User: The target is a RusA family crossover junction endodeoxyribonuclease from Mycobacteriales, possibly just one domain of it.

Target sequence: MAAFAAMAGRPIFTGAIDVTLNFVLPRPKSTPKTRTPAATKRPDLDKLERACLDALTNVVFGDDSQVISLTGYKRIAQIGETAGVHIQIEADA

Starting nanobody, numbered sequentially like the target: QVQLVESGGGLVQAGGSLRLSCAASRSMSNILKIGWYRQAPGKQRELVADITNYGETRYADSVKGRFTIARDNAKNTAYLQMNSLKPEDTAVYYCNALEYDGSLYLLWGQGTQVTVSS

A model of the two together, with the target as the first chain:
């Protein structure tokens, strides 16, 4: 994964990019205390991906049309694990 | 990773105002974008407003002219001023931040309820 730098006033990537998104979803209250089930309920992975790309726009890249490869995974957070999305972005030469 | 704590939600009459706060657990210098999404029962979560580390703002069309987002880096807090509230603004409001601290993370708060009575 290429390292990111905070870039005041402009997007970091101007060309084609490959994006990998690892969604760690909050545990539902009904989830067993001793096991972590697969994330087979809403929200749908494709909706999560759209929301994430929107959040990256005008910060990391200028237009989501620059994304030529998108790989997404979703899972339920382990007990004690912070929910969130880990994002990897690389220039596609 | 930064942790986000929302506050300022509650019950308010239509036409009233609320100010939401999102306090970050550490310096906002690493937060590239911070803002709010909302989700009403039976609806999808939607962007309300966000602000980048260089001051660019976005607003949902439904809130333009009524809501104002700001960030106060000295206080590690983002604010959403909500004026002229309508019953359709009733939702759980979630703070959201894009953080870079060697890795890039998109993080959410736990949510605060806003209820606007007619």
């Amino acid at each position: 994964m290429a390292a990111f730098a905070a870039m005041a006033g402009r997007p970091i990537f101007t060309g084609a990019i490959d994006v990998t998104l690892n969604f760690v979803l909050p545990r539902p209250k009904s989830t067993p205390k001793t096991r972590t089930p697969a994330a087979t309920k809403r929200p749908d992975l494709d909706k999560l991906e759209r929301a994430c790309l929107d959040a990256l726009t005008n910060v990391v890249f200028g237009d989501d049309s620059q994304v030529i490869s998108l790989t997404g995974y979703k899972r339920i957070a382990q007990i004690g694990e912070t929910a969130g999305v880990h994002i990897q972005i690389e220039a596609d030469a | 990773q930064v942790q986000l704590v929302e506050s300022g939600g509650g019950l308010v009459q239509a036409g009233g105002s609320l100010r939401l706060s999102c306090a970050a657990s550490r310096s906002m210098s690493n937060i590239l974008k911070i803002g709010w999404y909302r989700q009403a029962p039976g609806k999808q979560r939607e962007l309300v407003a966000d602000i980048t580390n260089y001051g660019e703002t976005r607003y949902a069309d439904s809130v333009k002219g009524r809501f104002t987002i700001a960030r106060d880096n000295a206080k590690n807090t983002a604010y959403l001023q909500m004026n002229s509230l309508k019953p359709e603004d009733t939702a759980v409001y979630y703070c959201n931040a894009l953080e870079y601290d060697g890795s890039l993370y998109l993080l959410w708060g736990q949510g605060t309820q806003v209820t606007v009575s007619s």

Every structure and binding effect discussed here is computed rather than measured.

The first candidate is E56D/L104A. The binder's E56, in CDR2, grazes target N58. Its L104, in CDR3, rests against target F4 and I87 and forms a backbone hydrogen bond with I87. What happens?

Model: This is a poorer predicted binder, so the starting design remains the template, the best so far. No reliable pose emerges. Alanine probably leaves a hydrophobic gap where leucine sat, though E56D may contribute too.

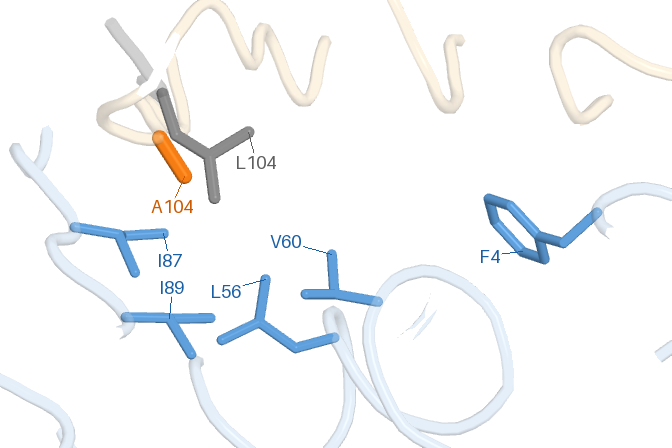
L104A beside target F4, I87 and I89, with the old side chain gray, the new one orange and target residues blue. In every panel, a dashed line is a polar contact in that particular model; the text follows the consensus of the predictions, so the two can differ.

User: What about L106M? This CDR3 leucine touches C52 and A55 on a target helix and V85 on a strand, and its backbone hydrogen-bonds to V85.

Model: The modelled interface improves, and L106M enters the template. Methionine keeps the same partners and backbone bond, so the contacts alone don't explain the gain. Its longer, flexible side chain may fit more comfortably between helix and strand.

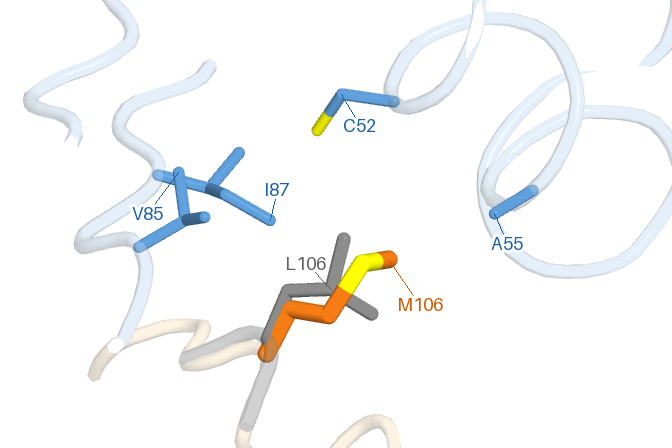
L106M with target C52, A55, V85 and I87.

User: And Y100L, in CDR3, where the tyrosine lies against target M7?

Model: Predicted binding is about the same, and the template stands. Leucine meets target F4 instead, while binder S103 gains contact and a hydrogen bond with target H86. A nonpolar side chain seems to serve here without being aromatic.

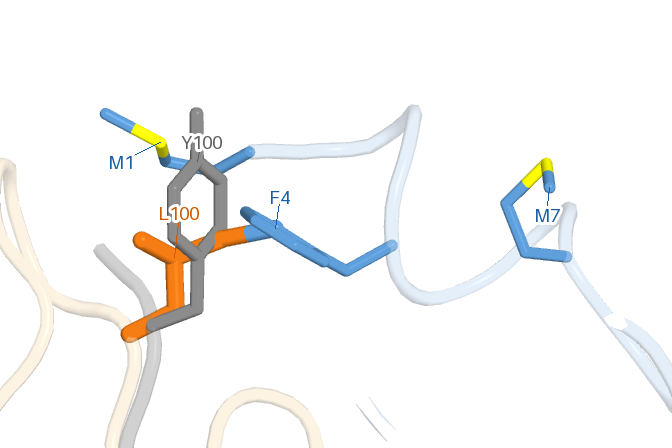
Y100L near target M1, F4 and M7.

User: How does T52V/M106V fare? Binder T52, in CDR2, only brushes target V59, while M106 contacts target C52, A55 and V85 and pairs with the V85 backbone.

Model: It is a far poorer predicted binder and is dropped. Its placement on the target is uncertain. Valine may be too short to span the space methionine fills, but the two changes are not separated.

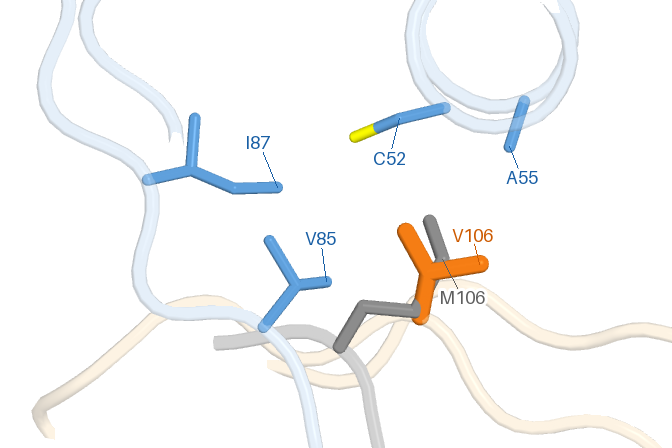
M106V with target C52, A55, V85 and I87.

User: Take K33F/L104S. Binder K33, in CDR1, touches target A55 and V59 and hydrogen-bonds to the A55 backbone. L104 sits among target V60, I87 and I89, backbone-bonded to I87.

Model: The modelled interface deteriorates sharply, with no dependable pose, so neither change is kept. Small, polar serine would suit those greasy neighbors badly. Phenylalanine also gives up lysine's hydrogen bond and adds bulk, so either change could be responsible.

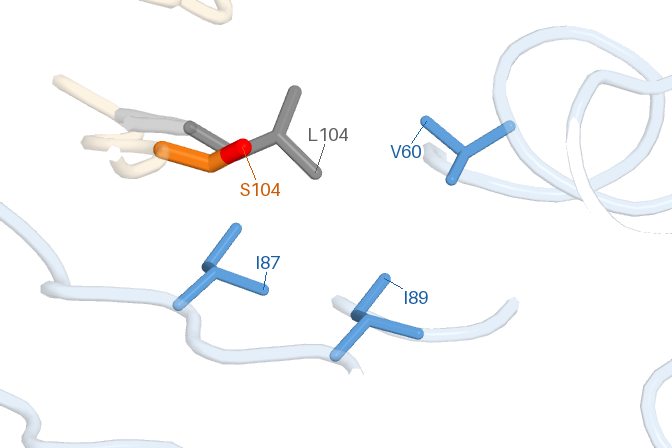
L104S beside target V60, I87 and I89.

User: What does Y100A/M106L do? Binder Y100 touches target M7, and M106 lies against target C52, A55 and V85.

Model: It gives a poorer predicted binder, and the template is unchanged. The pose shifts, with binder A100 and L104 both meeting target F4, while L106 keeps methionine's partners and backbone bond. Undoing the earlier gain at 106 plausibly accounts for some of the decline, and shrinking residue 100 may add to it.

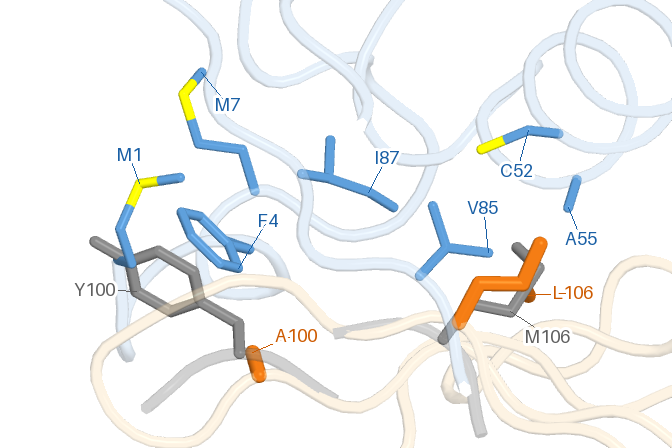
M106L and Y100A with target M1, F4, M7, C52, A55 and V85.

User: Consider Y105W. This CDR3 tyrosine leans on target H86.

Model: The result is a better predicted binder, and W105 joins M106 in the template. Tryptophan covers target G84 and V85 as well as H86, although binder L104 loses touch with target V60. The broader ring probably helps by burying more of the strand, where glycine leaves room for a large neighbor.

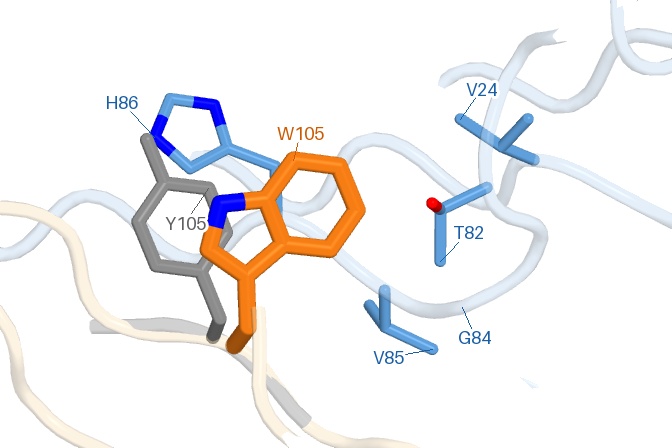
Y105W over target G84, V85 and H86.

User: And W105D, replacing the ring that covers target G84, V85 and H86?

Model: The modelled interface deteriorates, so tryptophan stays. Aspartate hydrogen-bonds to H86 but no longer covers the strand. Elsewhere, binder L32 reaches target A6 and L104 regains target V60. The polar bond apparently cannot make up for the lost ring surface.

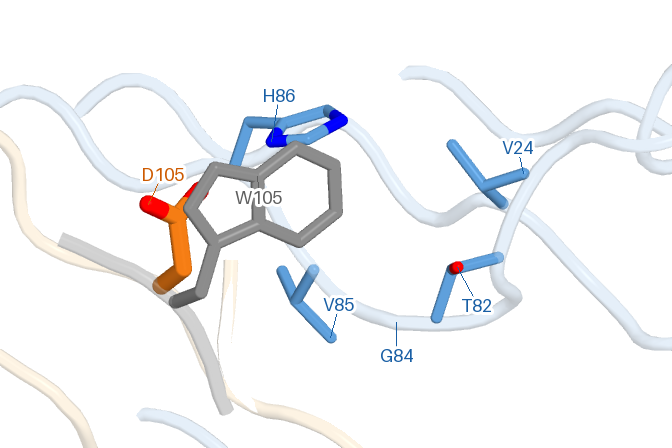
W105D beside target G84, V85 and H86.

User: What about L104V? In this template the leucine touches target I87 and bonds to its backbone.

Model: There is no clear difference in predicted binding, and the template keeps leucine. Valine preserves both interactions with I87. Binder S103 gains a hydrogen bond to target H86, while M106 loses target A55. A somewhat smaller hydrophobic side chain appears sufficient at 104.

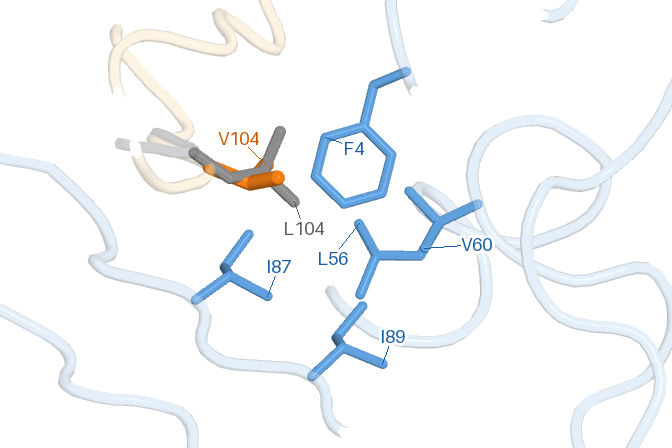
L104V near target F4, V60 and I87.

User: How about Y54I/W105E? Binder Y54, in CDR2, hydrogen-bonds to the backbone of target N58, and W105 lies across target G84, V85 and H86.

Model: This candidate is a much poorer predicted binder and is set aside. I54 touches target G9 but lacks the N58 bond. E105 contacts and hydrogen-bonds to H86, leaving the rest of that surface uncovered. The resemblance to W105D suggests that losing the ring is costly, and Y54I may deepen the loss.

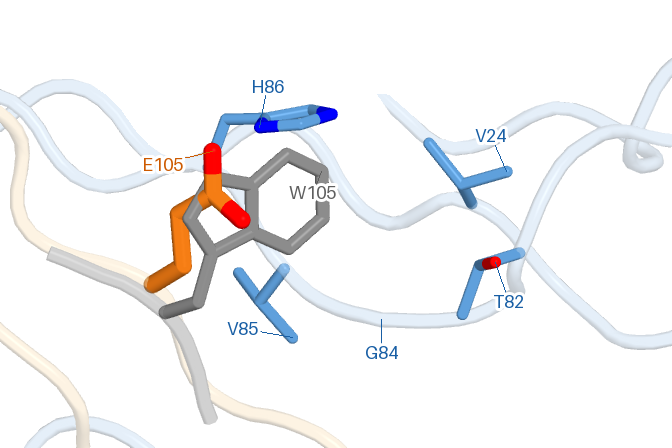
W105E beside target G84, V85 and H86.

User: What happens with Y54D/L107I? Binder Y54 has that bond to target N58, and L107, in CDR3, skims target T82, A83 and G84.

Model: The modelled interface holds roughly level, and neither change is adopted. The binder's D54 and E56 both form salt bridges with target R10. I107 settles against target T82 and W105 reaches target V24, but K33 loses its packing with target A55. The gains may simply offset the lost N58 bond and A55 packing.

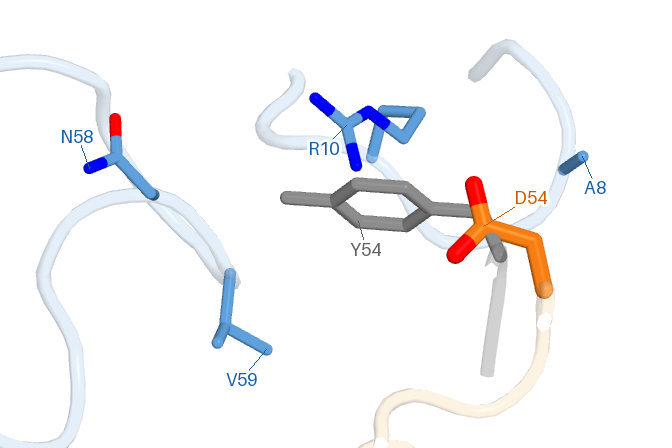
Y54D near target R10, N58 and V59.

User: And Y100L/W105Q? Binder Y100 now touches target F4, while W105 covers target G84, V85 and H86.

Model: Here the modelled interface deteriorates greatly, and the template stands. L100 meets target M7 and L104 picks up target V60, but Q105 retains only H86. Because Y100L alone was neutral on an earlier template, removing tryptophan is the likelier cause. Glutamine is uncharged, so the trouble at 105 seems to go beyond negative charge.

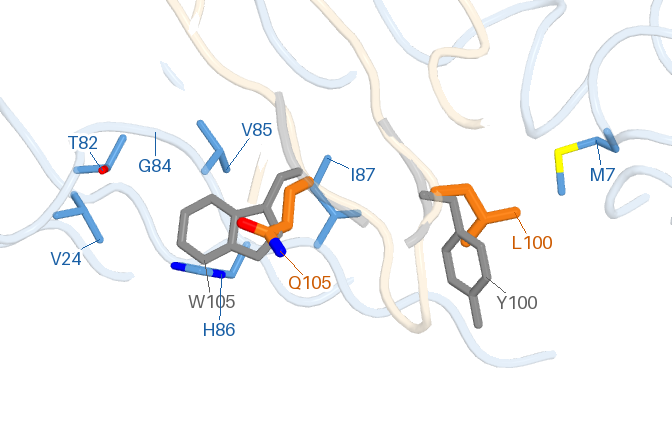
W105Q and Y100L with target M7, G84, V85 and H86.

User: What does M106R give? The methionine nestles among target C52, A55, V85 and I87, with its backbone bonded to V85.

Model: A poorer predicted binder, so methionine stays. Arginine keeps A55, V85 and the backbone bond but loses C52 and I87. Length and flexibility seem not to be enough, probably because a charged tip is unwelcome in this nonpolar pocket.

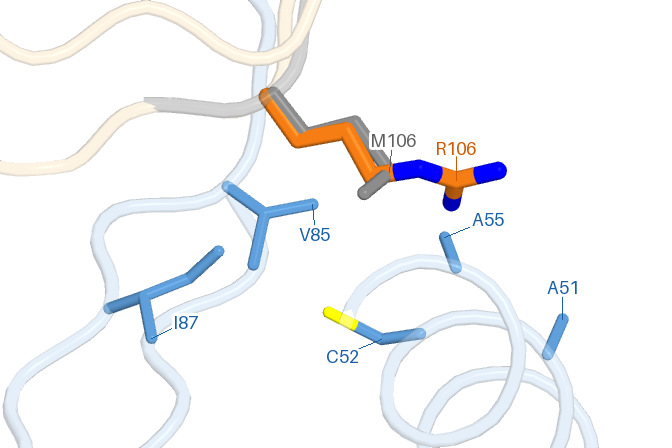
M106R with target C52, A55, V85 and I87.

User: How does L32D fare? This CDR1 leucine rests on target V59.

Model: The modelled interface deteriorates, and the change is discarded. Aspartate touches target M7 in place of V59, and binder Y54 loses its bond to the target N58 backbone. A charge beside these hydrophobic residues is probably unfavorable and may unsettle the neighboring loop.

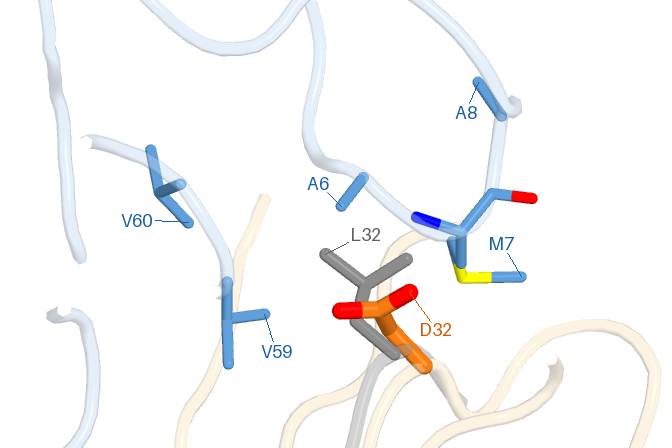
L32D near target M7, V59 and V60.

User: Take S103I, in CDR3, where serine makes only glancing contact with target H86.

Model: It is a poorer predicted binder, and the template keeps serine. Isoleucine does press against H86, so the contacts don't explain the decline. Perhaps its branched side chain strains the loop, or the histidine prefers a polar partner on this side.

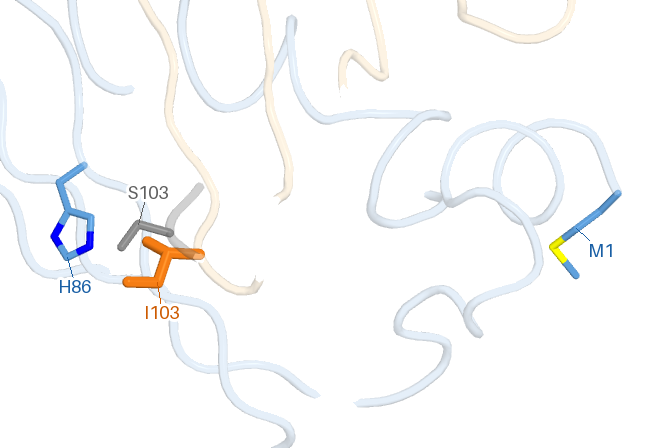
S103I beside target M1 and H86.

User: And L104R, at the leucine that touches target I87 and pairs with its backbone?

Model: The modelled interface deteriorates, so leucine remains. The backbone bond survives, but side-chain packing with I87 goes and the binder shifts. Its Q3 hydrogen-bonds to target T82, L32 meets target R10 and Y54 meets target A8, while K33 and L98 lose packing with target A55 and V59, respectively. The hydrophobic patch likely accommodates arginine poorly.

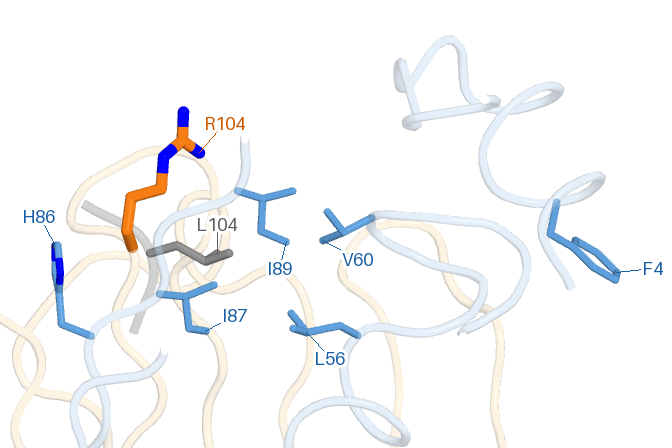
L104R near target F4, V60, I87 and I89.

User: What about R58H? The binder's R58, in CDR2, lightly brushes target D54 and A55.

Model: Predicted binding is essentially unchanged, and the template keeps arginine. Histidine makes no consistent contact with the target, which suggests that position 58 contributes little in this template.

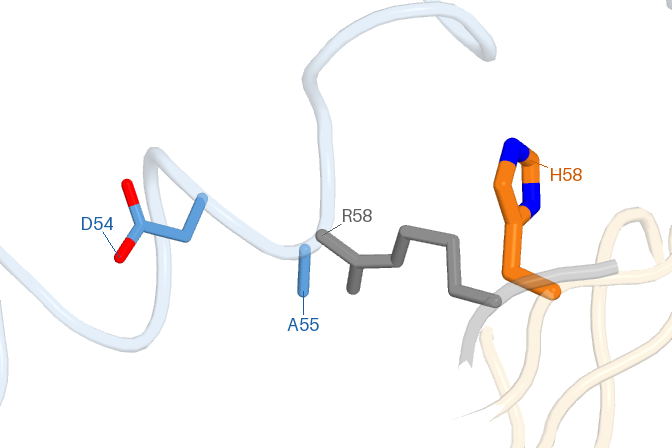
R58H near target D54 and A55.

User: How does K33M/S103E fare? Binder K33 touches target A55 and V59 and hydrogen-bonds to the A55 backbone, while S103 grazes target H86.

Model: The modelled interface improves, and both changes enter the template. M33 keeps only V59, and E103 lies against H86 and hydrogen-bonds to it. Binder R58 now bonds to the backbone of target D54, A55 and T57, while L32 and L98 lose target V59. Glutamate may suit the histidine, and removing lysine may let R58 approach the helix end, but neither change is tested alone.

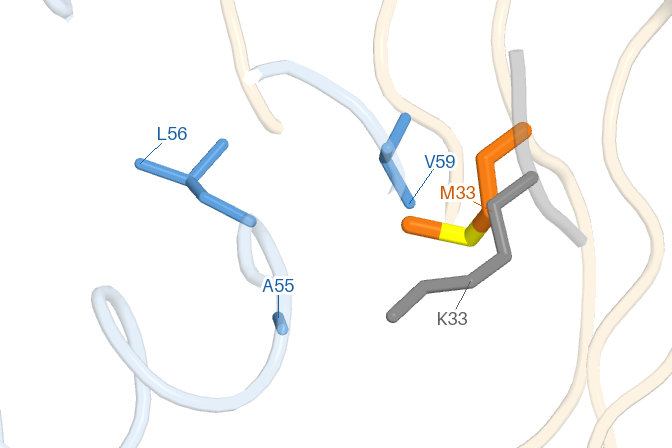
K33M near target A55, L56 and V59.

User: Which design comes out best overall?

Model: The one carrying K33M/S103E/Y105W/L106M. It is a far better predicted binder than the start, and its interface is modelled with confidence.

Its sequence: QVQLVESGGGLVQAGGSLRLSCAASRSMSNILMIGWYRQAPGKQRELVADITNYGETRYADSVKGRFTIARDNAKNTAYLQMNSLKPEDTAVYYCNALEYDGELWMLWGQGTQVTVSS

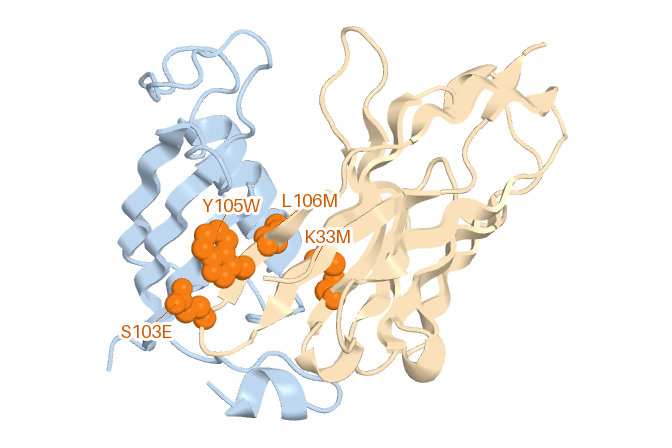
The whole final complex, with the target pale blue, the binder pale orange and side chains that differ from the start as orange spheres.

User: So what does this target want from a binder?

Model: The predictions favor a CDR3 that runs along the target's G84 to I87 strand, with backbone hydrogen bonds from binder 104 to I87 and from 106 to V85. Position 104 does well with leucine or valine against I87. Position 105 favors a broad aromatic ring, with tryptophan covering target V24, G84, V85 and H86. Position 106 favors methionine, reaching among target C52, A55, V85 and I87.

Around that core, the predictions favor nonpolar residues at binder 32 and 100, near target F4. They also favor methionine at 33 against target V59 together with glutamate at 103 beside target H86, a combination in which binder R58 bonds to the target backbone. Binder Y54 bonds to target N58, though aspartate facing target R10 is tolerated alongside L107I.

They disfavor arginine at 104 or 106, aspartate at 32, isoleucine at 103 and polar replacements for the ring at 105. Alanine or serine at 104 and valine at 106 also look risky, although each appears only alongside another change.